Scientist: The target is a bacterial lipocalin from Owenweeksia hongkongensis: MEHSSILNKILTALGSLMLLMGCSVNQPLETAKDVSLEKYQGVWYDIAHLPQKLQDDCRCVTAEYTLKDGFVEVFNTCYNKESGQVSTITGKATTSTESGDNSQLQVQFFWPFKGDYYIIKIEPNYSYAMVGAPDRESLWILCREPQPAAVKLKEYLNLAEELGFNTSNLVYTDQSCYNAKELK

The starting nanobody, numbered sequentially like the target, is: QVQLVESVGGLVQPGDSLRLSCAASGPAELVRVMAWFRQVPGKEREFVSHIVHSGLTKYADSVEGRFTISRDSAKRTVYLQMNTLAPEDTAAYYCAALGKSGRNLNDPDSYASWGQGTLVTVSS

Computed backbone of the complex, before any changes:
């Protein structure tokens, strides 16, 4: 009887520990429905993102997507905040599921490393997108224009917070290079 | 796989203007970034200007305010409008295309394709 009681206490404690560890696991991340990679093509401006070591020194950040046979080519451009030095990097995005779900991709710039690229929200006219990872450690708000409409940005920030992303840590990318004055 | 054909340069007087063009052929993804470089004999190629697919431009300090890079995407052609030319602008001018990617777009070693160059001479 005492041996059985001790085992029950141990199992209860382990079960409680497992539940506490499970509480740190995020809910599954729902993604946009019926995403068209053809419509997703072209240039997107990075408006806001959760901190990324590779982006921390960048301003005037763009990503261009080109649909290829079996993958999406990614072409990213970075302008260094201090020096103005411009760099580019090319990568590949592929679907991470066999269902043909275009909203769940992985992006690879350097073999063998891949990052999750889940299209969480996309406007019907493909003017804004939210992209992130299921662990909520990566997030991008993308726009077809370098300066977003304030009401739309607020809508996207509210959704990101609702989904468990830490919006207080967002970095807002300086896109002022694309103001009419600088394009001249 | 990318071919770049530059316009003819010329001999001009100080204060004159000249416009160079460069027509690109090949896959569109290999000409997203196009640039102009120049070289005086005995010196390294010097960055002049670039234009990225998004339309953003960058200039060397020595030409900013005087030179303008532009692109006609339909014709796959990049232009360099050179105003207020001075003897120090005398050089062979080269059109370049990046190809896939580059770590520093001011560095000629980042560029995969090059035109043959065209001579611009500004009298002293």
């Amino acid at each position: 009887m005492e041996h059985s009681s001790i085992l029950n206490k141990i199992l209860t404690a382990l079960g409680s520990l497992m539940l506490l560890m499970g509480c740190s696991v995020n809910q599954p991340l729902e993604t946009a429905k019926d995403v068209s990679l053809e419509k997703y093509q072209g240039v997107w401006y990075d408006i806001a993102h959760l901190p990324q070591k590779l982006q921390d020194d960048c301003r005037c950040v763009t990503a261009e997507y080109t649909l290829k046979d079996g993958f999406v080519e990614v072409f990213n451009t970075c302008y260094n905040k201090e020096s103005g030095q411009v760099s580019t990097i090319t990568g590949k995005a592929t679907t991470s599921t066999e269902s043909g779900d275009n909203s769940q991709l992985q992006v690879q710039f350097f073999w063998p490393f891949k990052g999750d690229y889940y299209i969480i929200k996309i406007e019907p006219n493909y003017s804004y997108a939210m992209v992130g990872a299921p662990d909520r450690e990566s997030l991008w708000i993308l726009c077809r224009e370098p300066q977003p409409a304030a009401v739309k940005l607020k809508e996207y920030l509210n959704l990101a917070e609702e989904l468990g992303f830490n919006t207080s840590n967002l970095v807002y990318t300086d896109q002022s290079c694309y103001n009419a004055k600088e394009l001249k | 796989q990318v071919q770049l054909v530059e316009s003819v340069g010329g001999l001009v007087q100080p204060g004159d203007s000249l416009r160079l063009s460069c027509a690109a052929s090949g896959p569109a993804e290999l000409v997203r970034v196009m640039a102009w470089f120049r070289q005086v004999p005995g010196k390294e190629r010097e960055f002049v200007s670039h234009i990225v697919h998004s339309g953003l431009t960058k200039y060397a300090d020595s030409v900013e305010g005087r030179f303008t890079i532009s692109r006609d995407s339909a014709k796959r052609t990049v232009y360099l409008q050179m105003n207020t030319l001075a003897p120090e602008d005398t050089a062979a001018y080269y059109c370049a295309a990046l190809g896939k990617s580059g770590r520093n777009l001011n560095d000629p070693d980042s560029y995969a394709s090059w035109g043959q160059g065209t001579l611009v001479t500004v009298s002293s």

All structures and binding effects here are predicted, not measured.

What happens when the binder's CDR1 arginine 32 becomes glycine?

Colleague: That ranks far worse, with no reliable binding pose predicted. Arg32 forms salt bridges with the target's Glu64 and Glu73, hydrogen-bonds to Thr66 and rests against Phe75. Glycine has no side chain to do any of this.

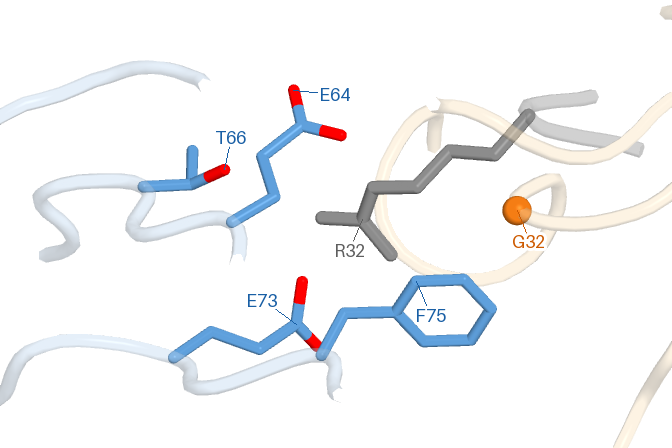
Arginine 32 to glycine near Glu64, Thr66, Glu73 and Phe75, with the old side chain gray, the new orange and target residues blue. Here and below, any dashes link polar atoms that lie close in one sampled model; only those that persist from model to model count as bonds in the text.

Scientist: How about arginine 103 to asparagine with leucine 105 to tyrosine, in CDR3?

Colleague: The pair ranks far worse and cannot be placed with confidence. In the parent, Arg103's backbone hydrogen-bonds to the target's Gln85, while Leu105 meets Val86 through both backbone bonding and packing. Tyrosine may be too bulky, but either substitution could be responsible.

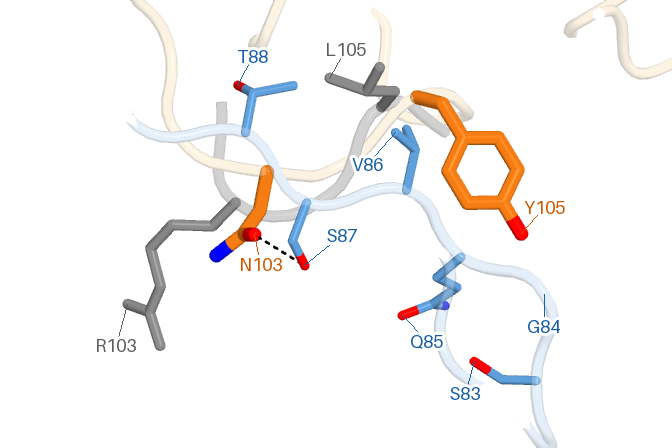
Arginine 103 to asparagine and leucine 105 to tyrosine, beside target residues Ser83 through Thr88.

Scientist: And glutamate 29 to aspartate, in CDR1?

Colleague: It ranks about level, so the parent stays. The shorter acid keeps the salt bridge to the target's Lys68, though it now sits near the similarly charged Glu73.

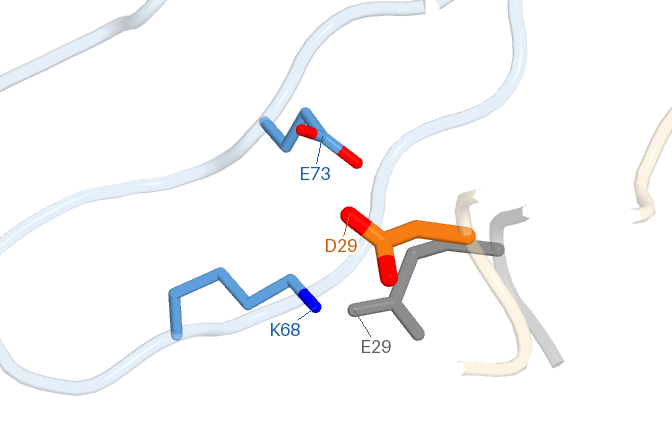
Glutamate 29 to aspartate, with target Lys68 and Glu73.

Scientist: What about CDR2 glycine 55 to tyrosine, with leucine 105 to phenylalanine?

Colleague: This candidate ranks far worse, and its pose is uncertain. Gly55 only grazes the target's Leu183, and Leu105 lies against Val86. Either new ring might crowd the interface; their effects cannot be separated.

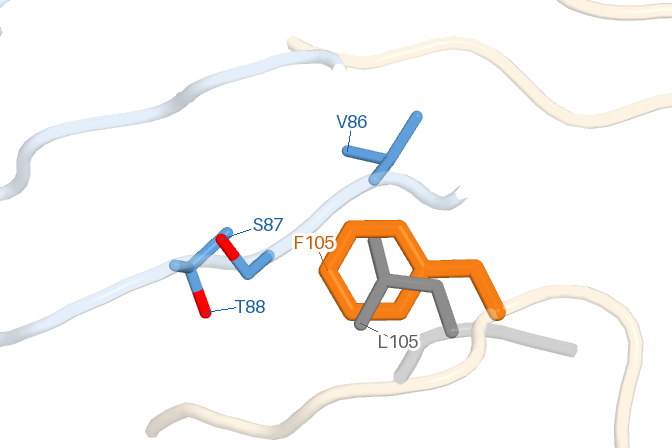
Leucine 105 to phenylalanine, with target Val86, Ser87 and Thr88.

Scientist: Suppose leucine 56 becomes proline, in CDR2?

Colleague: The ranking is far worse. Like leucine, proline touches the target's Tyr79, Cys177 and Tyr178. However, binder Ser54 leaves Tyr178 for Val43, and binder His53 stops packing against Glu64. Proline's constrained backbone probably reshapes the loop.

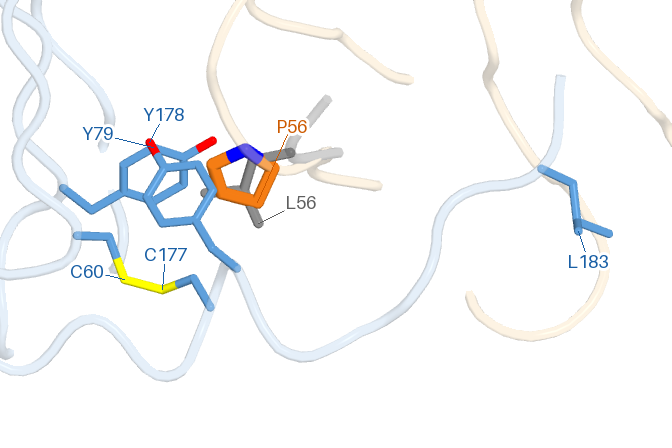
Leucine 56 to proline, with target Tyr79, Cys177 and Tyr178.

Scientist: What does glycine 102 to alanine do in CDR3?

Colleague: It ranks better and becomes the parent. The backbone hydrogen bonds to the target's Thr88 persist. Binder Lys100 shifts its backbone bond from Thr90 to Thr88, and Ser101 gains a bond to Thr90, although Leu98 loses contact with Phe75 and Thr88. Alanine, being less flexible, may steady the loop along this target strand.

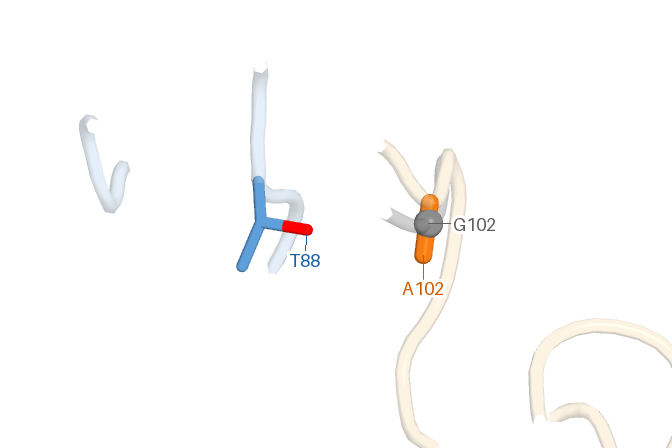
Glycine 102 to alanine, with target Thr88.

Scientist: And lysine 58 to tyrosine, in CDR2?

Colleague: Far worse than the new parent. Lysine hydrogen-bonds to the backbone of the target's Gly84, whereas tyrosine finds no lasting partner. CDR3 also loses contacts with the target's Ile89 and Gln85. A flexible amine seems better suited to reaching that backbone.

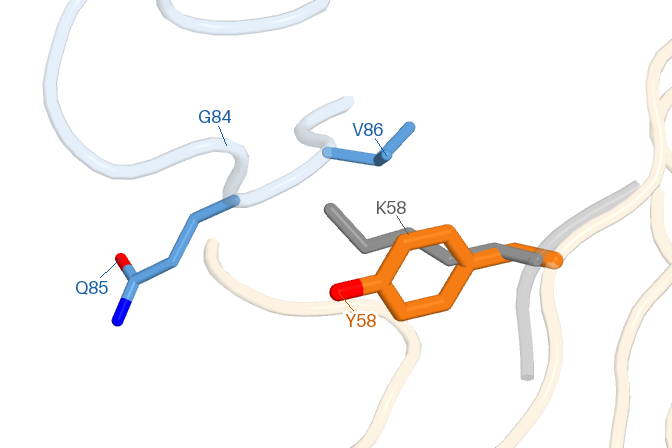
Lysine 58 to tyrosine, with target Gly84, Gln85 and Val86.

Scientist: How does serine 101 to asparagine fare in CDR3?

Colleague: The ranking hardly moves, and the parent stands. Asparagine still lies against the target's Ile89 and bonds to Thr90's backbone. Serine's additional bond to Thr90 disappears at little apparent cost.

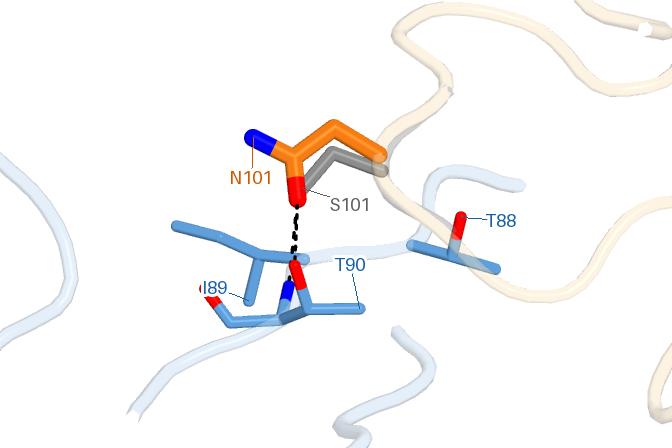
Serine 101 to asparagine, with target Thr88, Ile89 and Thr90.

Scientist: What if arginine 32 becomes phenylalanine?

Colleague: That ranks far worse. The ring contacts the target's Glu64 and Phe75, but the salt bridges and the Thr66 hydrogen bond are gone. Together with the glycine result, this suggests that the acidic patch needs positive charge as well as bulk.

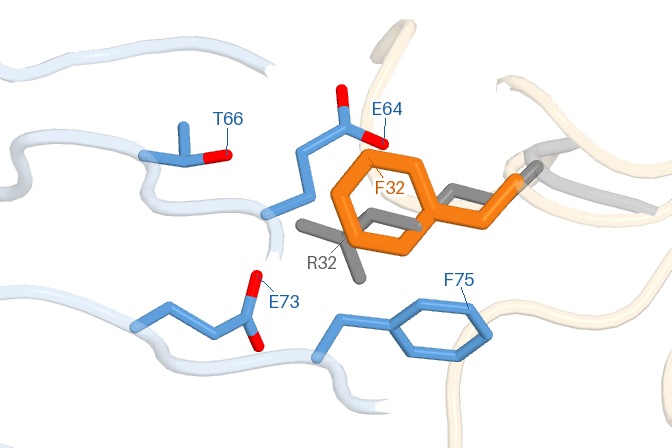
Arginine 32 to phenylalanine, with target Glu64, Thr66, Glu73 and Phe75.

Scientist: And glutamate 29 to aspartate combined with serine 101 to threonine?

Colleague: Together they rank better, and both carry forward. Asp29 again pairs with the target's Lys68 near Glu73, while Thr101 keeps serine's contacts with Ile89 and Thr90. Aspartate alone made little difference on an earlier parent, so threonine's branching may help, but it is never tried alone and the contacts don't explain the gain.

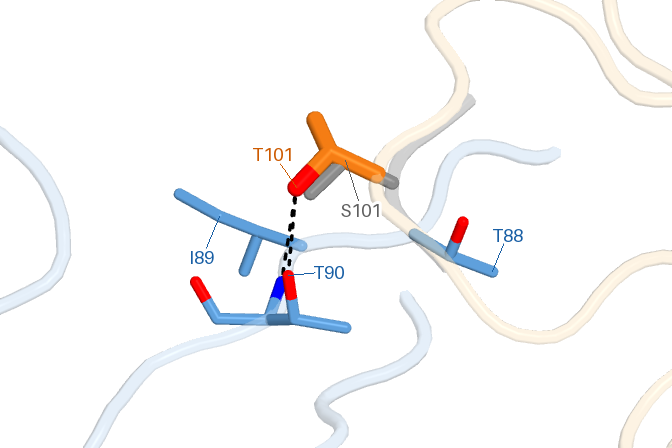
Serine 101 to threonine, with target Thr88, Ile89 and Thr90.

Scientist: What comes of arginine 103 to glycine?

Colleague: It ranks far worse than that parent. The backbone now bonds to the target's Thr88 instead of Gln85. Despite new contacts from binder Ala102 and Asn104, Lys100 loses its bond to Thr88, and Thr101 loses Ile89 and the Thr90 backbone. Glycine's flexibility may let the loop slip.

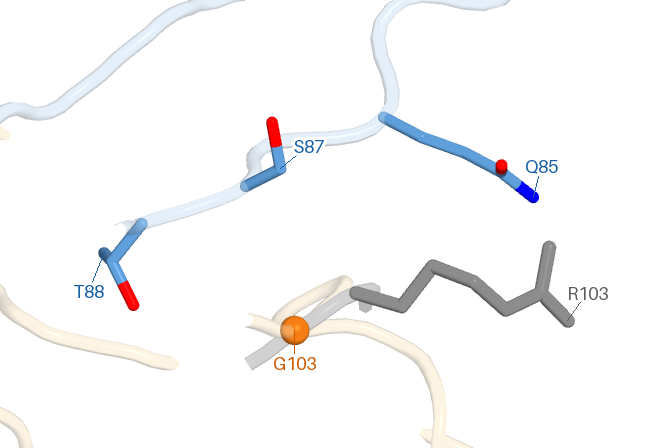
Arginine 103 to glycine, with target Gln85, Ser87 and Thr88.

Scientist: How about arginine 32 to tyrosine with leucine 56 to asparagine?

Colleague: This pair ranks far worse, yielding no dependable pose. It removes both the charge facing the target's Glu64 and Glu73 and the hydrophobic side chain against Tyr79, Cys177 and Tyr178. Either loss could matter.

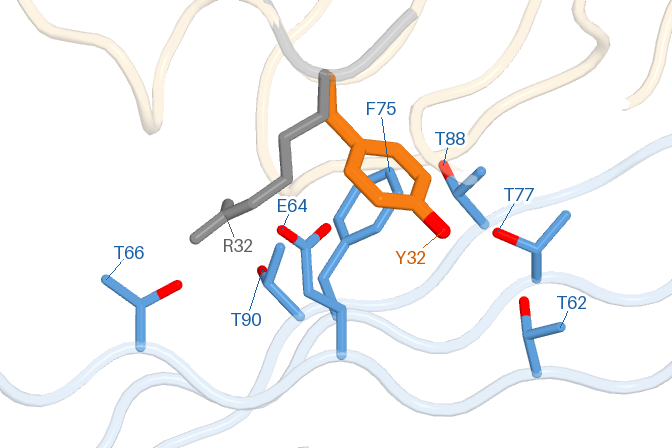
Arginine 32 to tyrosine, laid onto the parent's pose near target Glu64, Thr66 and Phe75.

Scientist: And glycine 99 to threonine with lysine 100 to tyrosine, in CDR3?

Colleague: The candidate ranks far worse. Position 99 still just brushes the target's Phe75 and Thr90, and position 100 keeps its backbone bond to Thr88. Elsewhere, binder Asp29 loses its Lys68 salt bridge and Thr101 loses a bond to Thr90. Added bulk may shift the binder, though neither substitution can be singled out.

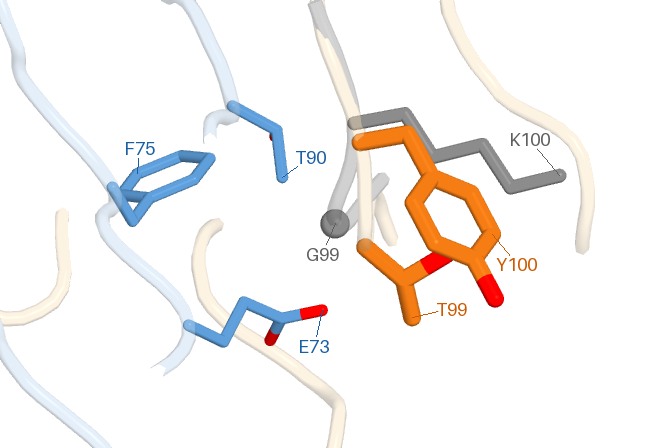
Glycine 99 to threonine and lysine 100 to tyrosine, with target Glu73, Phe75 and Thr90.

Scientist: What about leucine 105 to isoleucine?

Colleague: It ranks much the same and is not kept. Isoleucine preserves the backbone bond and packing with the target's Val86, giving up leucine's contact with Thr88. A similarly sized aliphatic side chain appears sufficient.

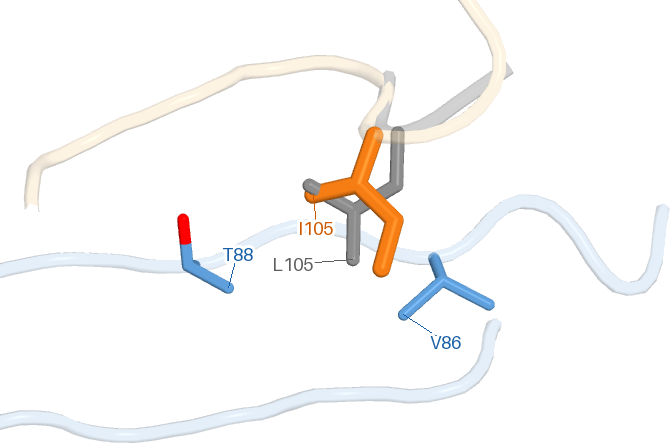
Leucine 105 to isoleucine, with target Val86 and Thr88.

Scientist: And threonine 57 to isoleucine, in CDR2?

Colleague: This one ranks better and takes over as parent. Neither residue consistently touches the target, so the effect is probably indirect, perhaps through CDR2's shape. Binder Ser54 gains a backbone bond to the target's Tyr45 and contact with Thr62, and Arg32 now packs against Glu64. Arg103 loses its bond to Gln85.

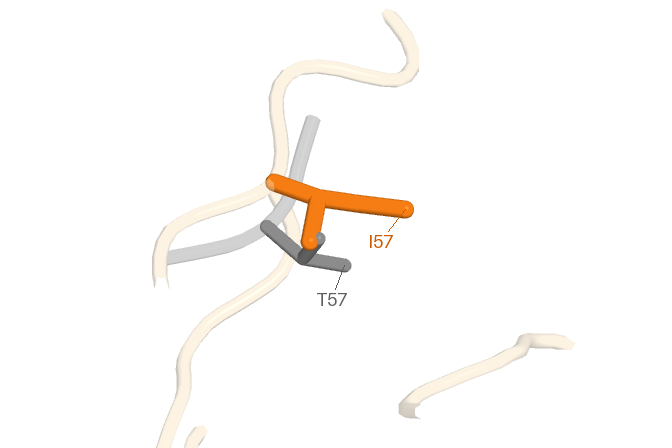
Threonine 57 to isoleucine, with no target residue near enough to draw.

Scientist: What happens with leucine 56 to serine?

Colleague: It ranks far worse. Serine hydrogen-bonds to the target's Tyr79 and still touches Tyr178, but loses leucine's contacts with Val86 and Cys177. Binder Ser54 also leaves Tyr178, as it does with proline. New hydrogen bonds apparently cannot replace leucine's hydrophobic fit.

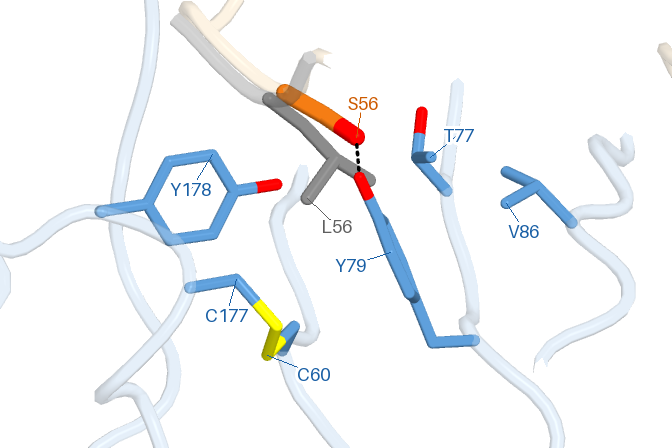
Leucine 56 to serine, with target Tyr79, Val86, Cys177 and Tyr178.

Scientist: And arginine 103 to tyrosine?

Colleague: The ranking is essentially unchanged, so arginine stays. Both residues only skim the target's Val86 and Ser87. The charge seems dispensable, which suggests that glycine's problem here is backbone flexibility.

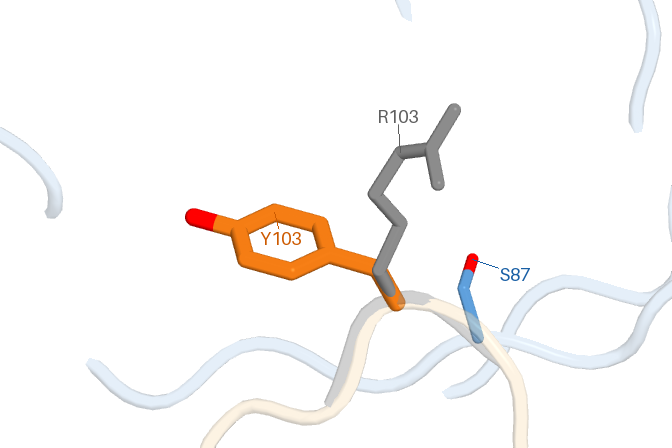
Arginine 103 to tyrosine, with target Ser87.

Scientist: Which design is best overall?

Colleague: The one carrying Asp29, Ile57, Thr101 and Ala102. It ranks far better than the start, with a confidently predicted interface: QVQLVESVGGLVQPGDSLRLSCAASGPADLVRVMAWFRQVPGKEREFVSHIVHSGLIKYADSVEGRFTISRDSAKRTVYLQMNTLAPEDTAAYYCAALGKTARNLNDPDSYASWGQGTLVTVSS

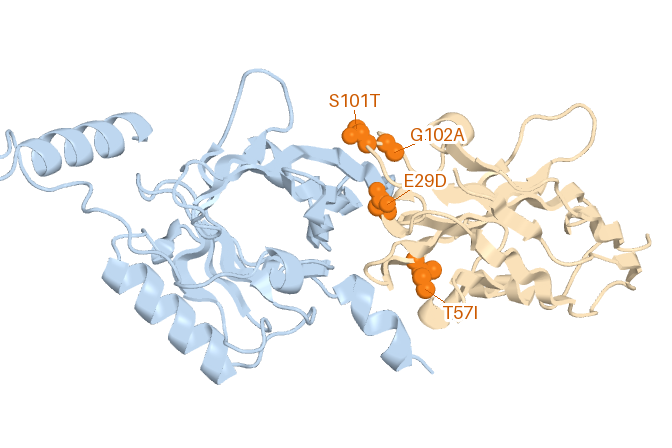
The final complex, with the target pale blue, the binder pale orange and side chains that differ from the start as orange spheres.

Scientist: So what does this target want from a binder?

Colleague: The predictions favor arginine at binder position 32 facing the target's Glu64 and Glu73, leucine at 56 against Tyr79 and Tyr178, lysine at 58 reaching Gly84's backbone, and an acid at 29 for Lys68. In CDR2, His53 and Ser54 add hydrogen bonds to Glu64 and Tyr178, apparently helped indirectly by isoleucine at 57.

They also favor a CDR3 that hydrogen-bonds along the target's strand from Val86 to Thr90, with a small polar residue at 101, alanine at 102 and leucine or isoleucine at 105. They argue against removing the charge at 32, proline or serine at 56, tyrosine at 58 and glycine at 103. Larger residues at 55, 99, 100 and 105 are suspect too, though they appear only in paired substitutions.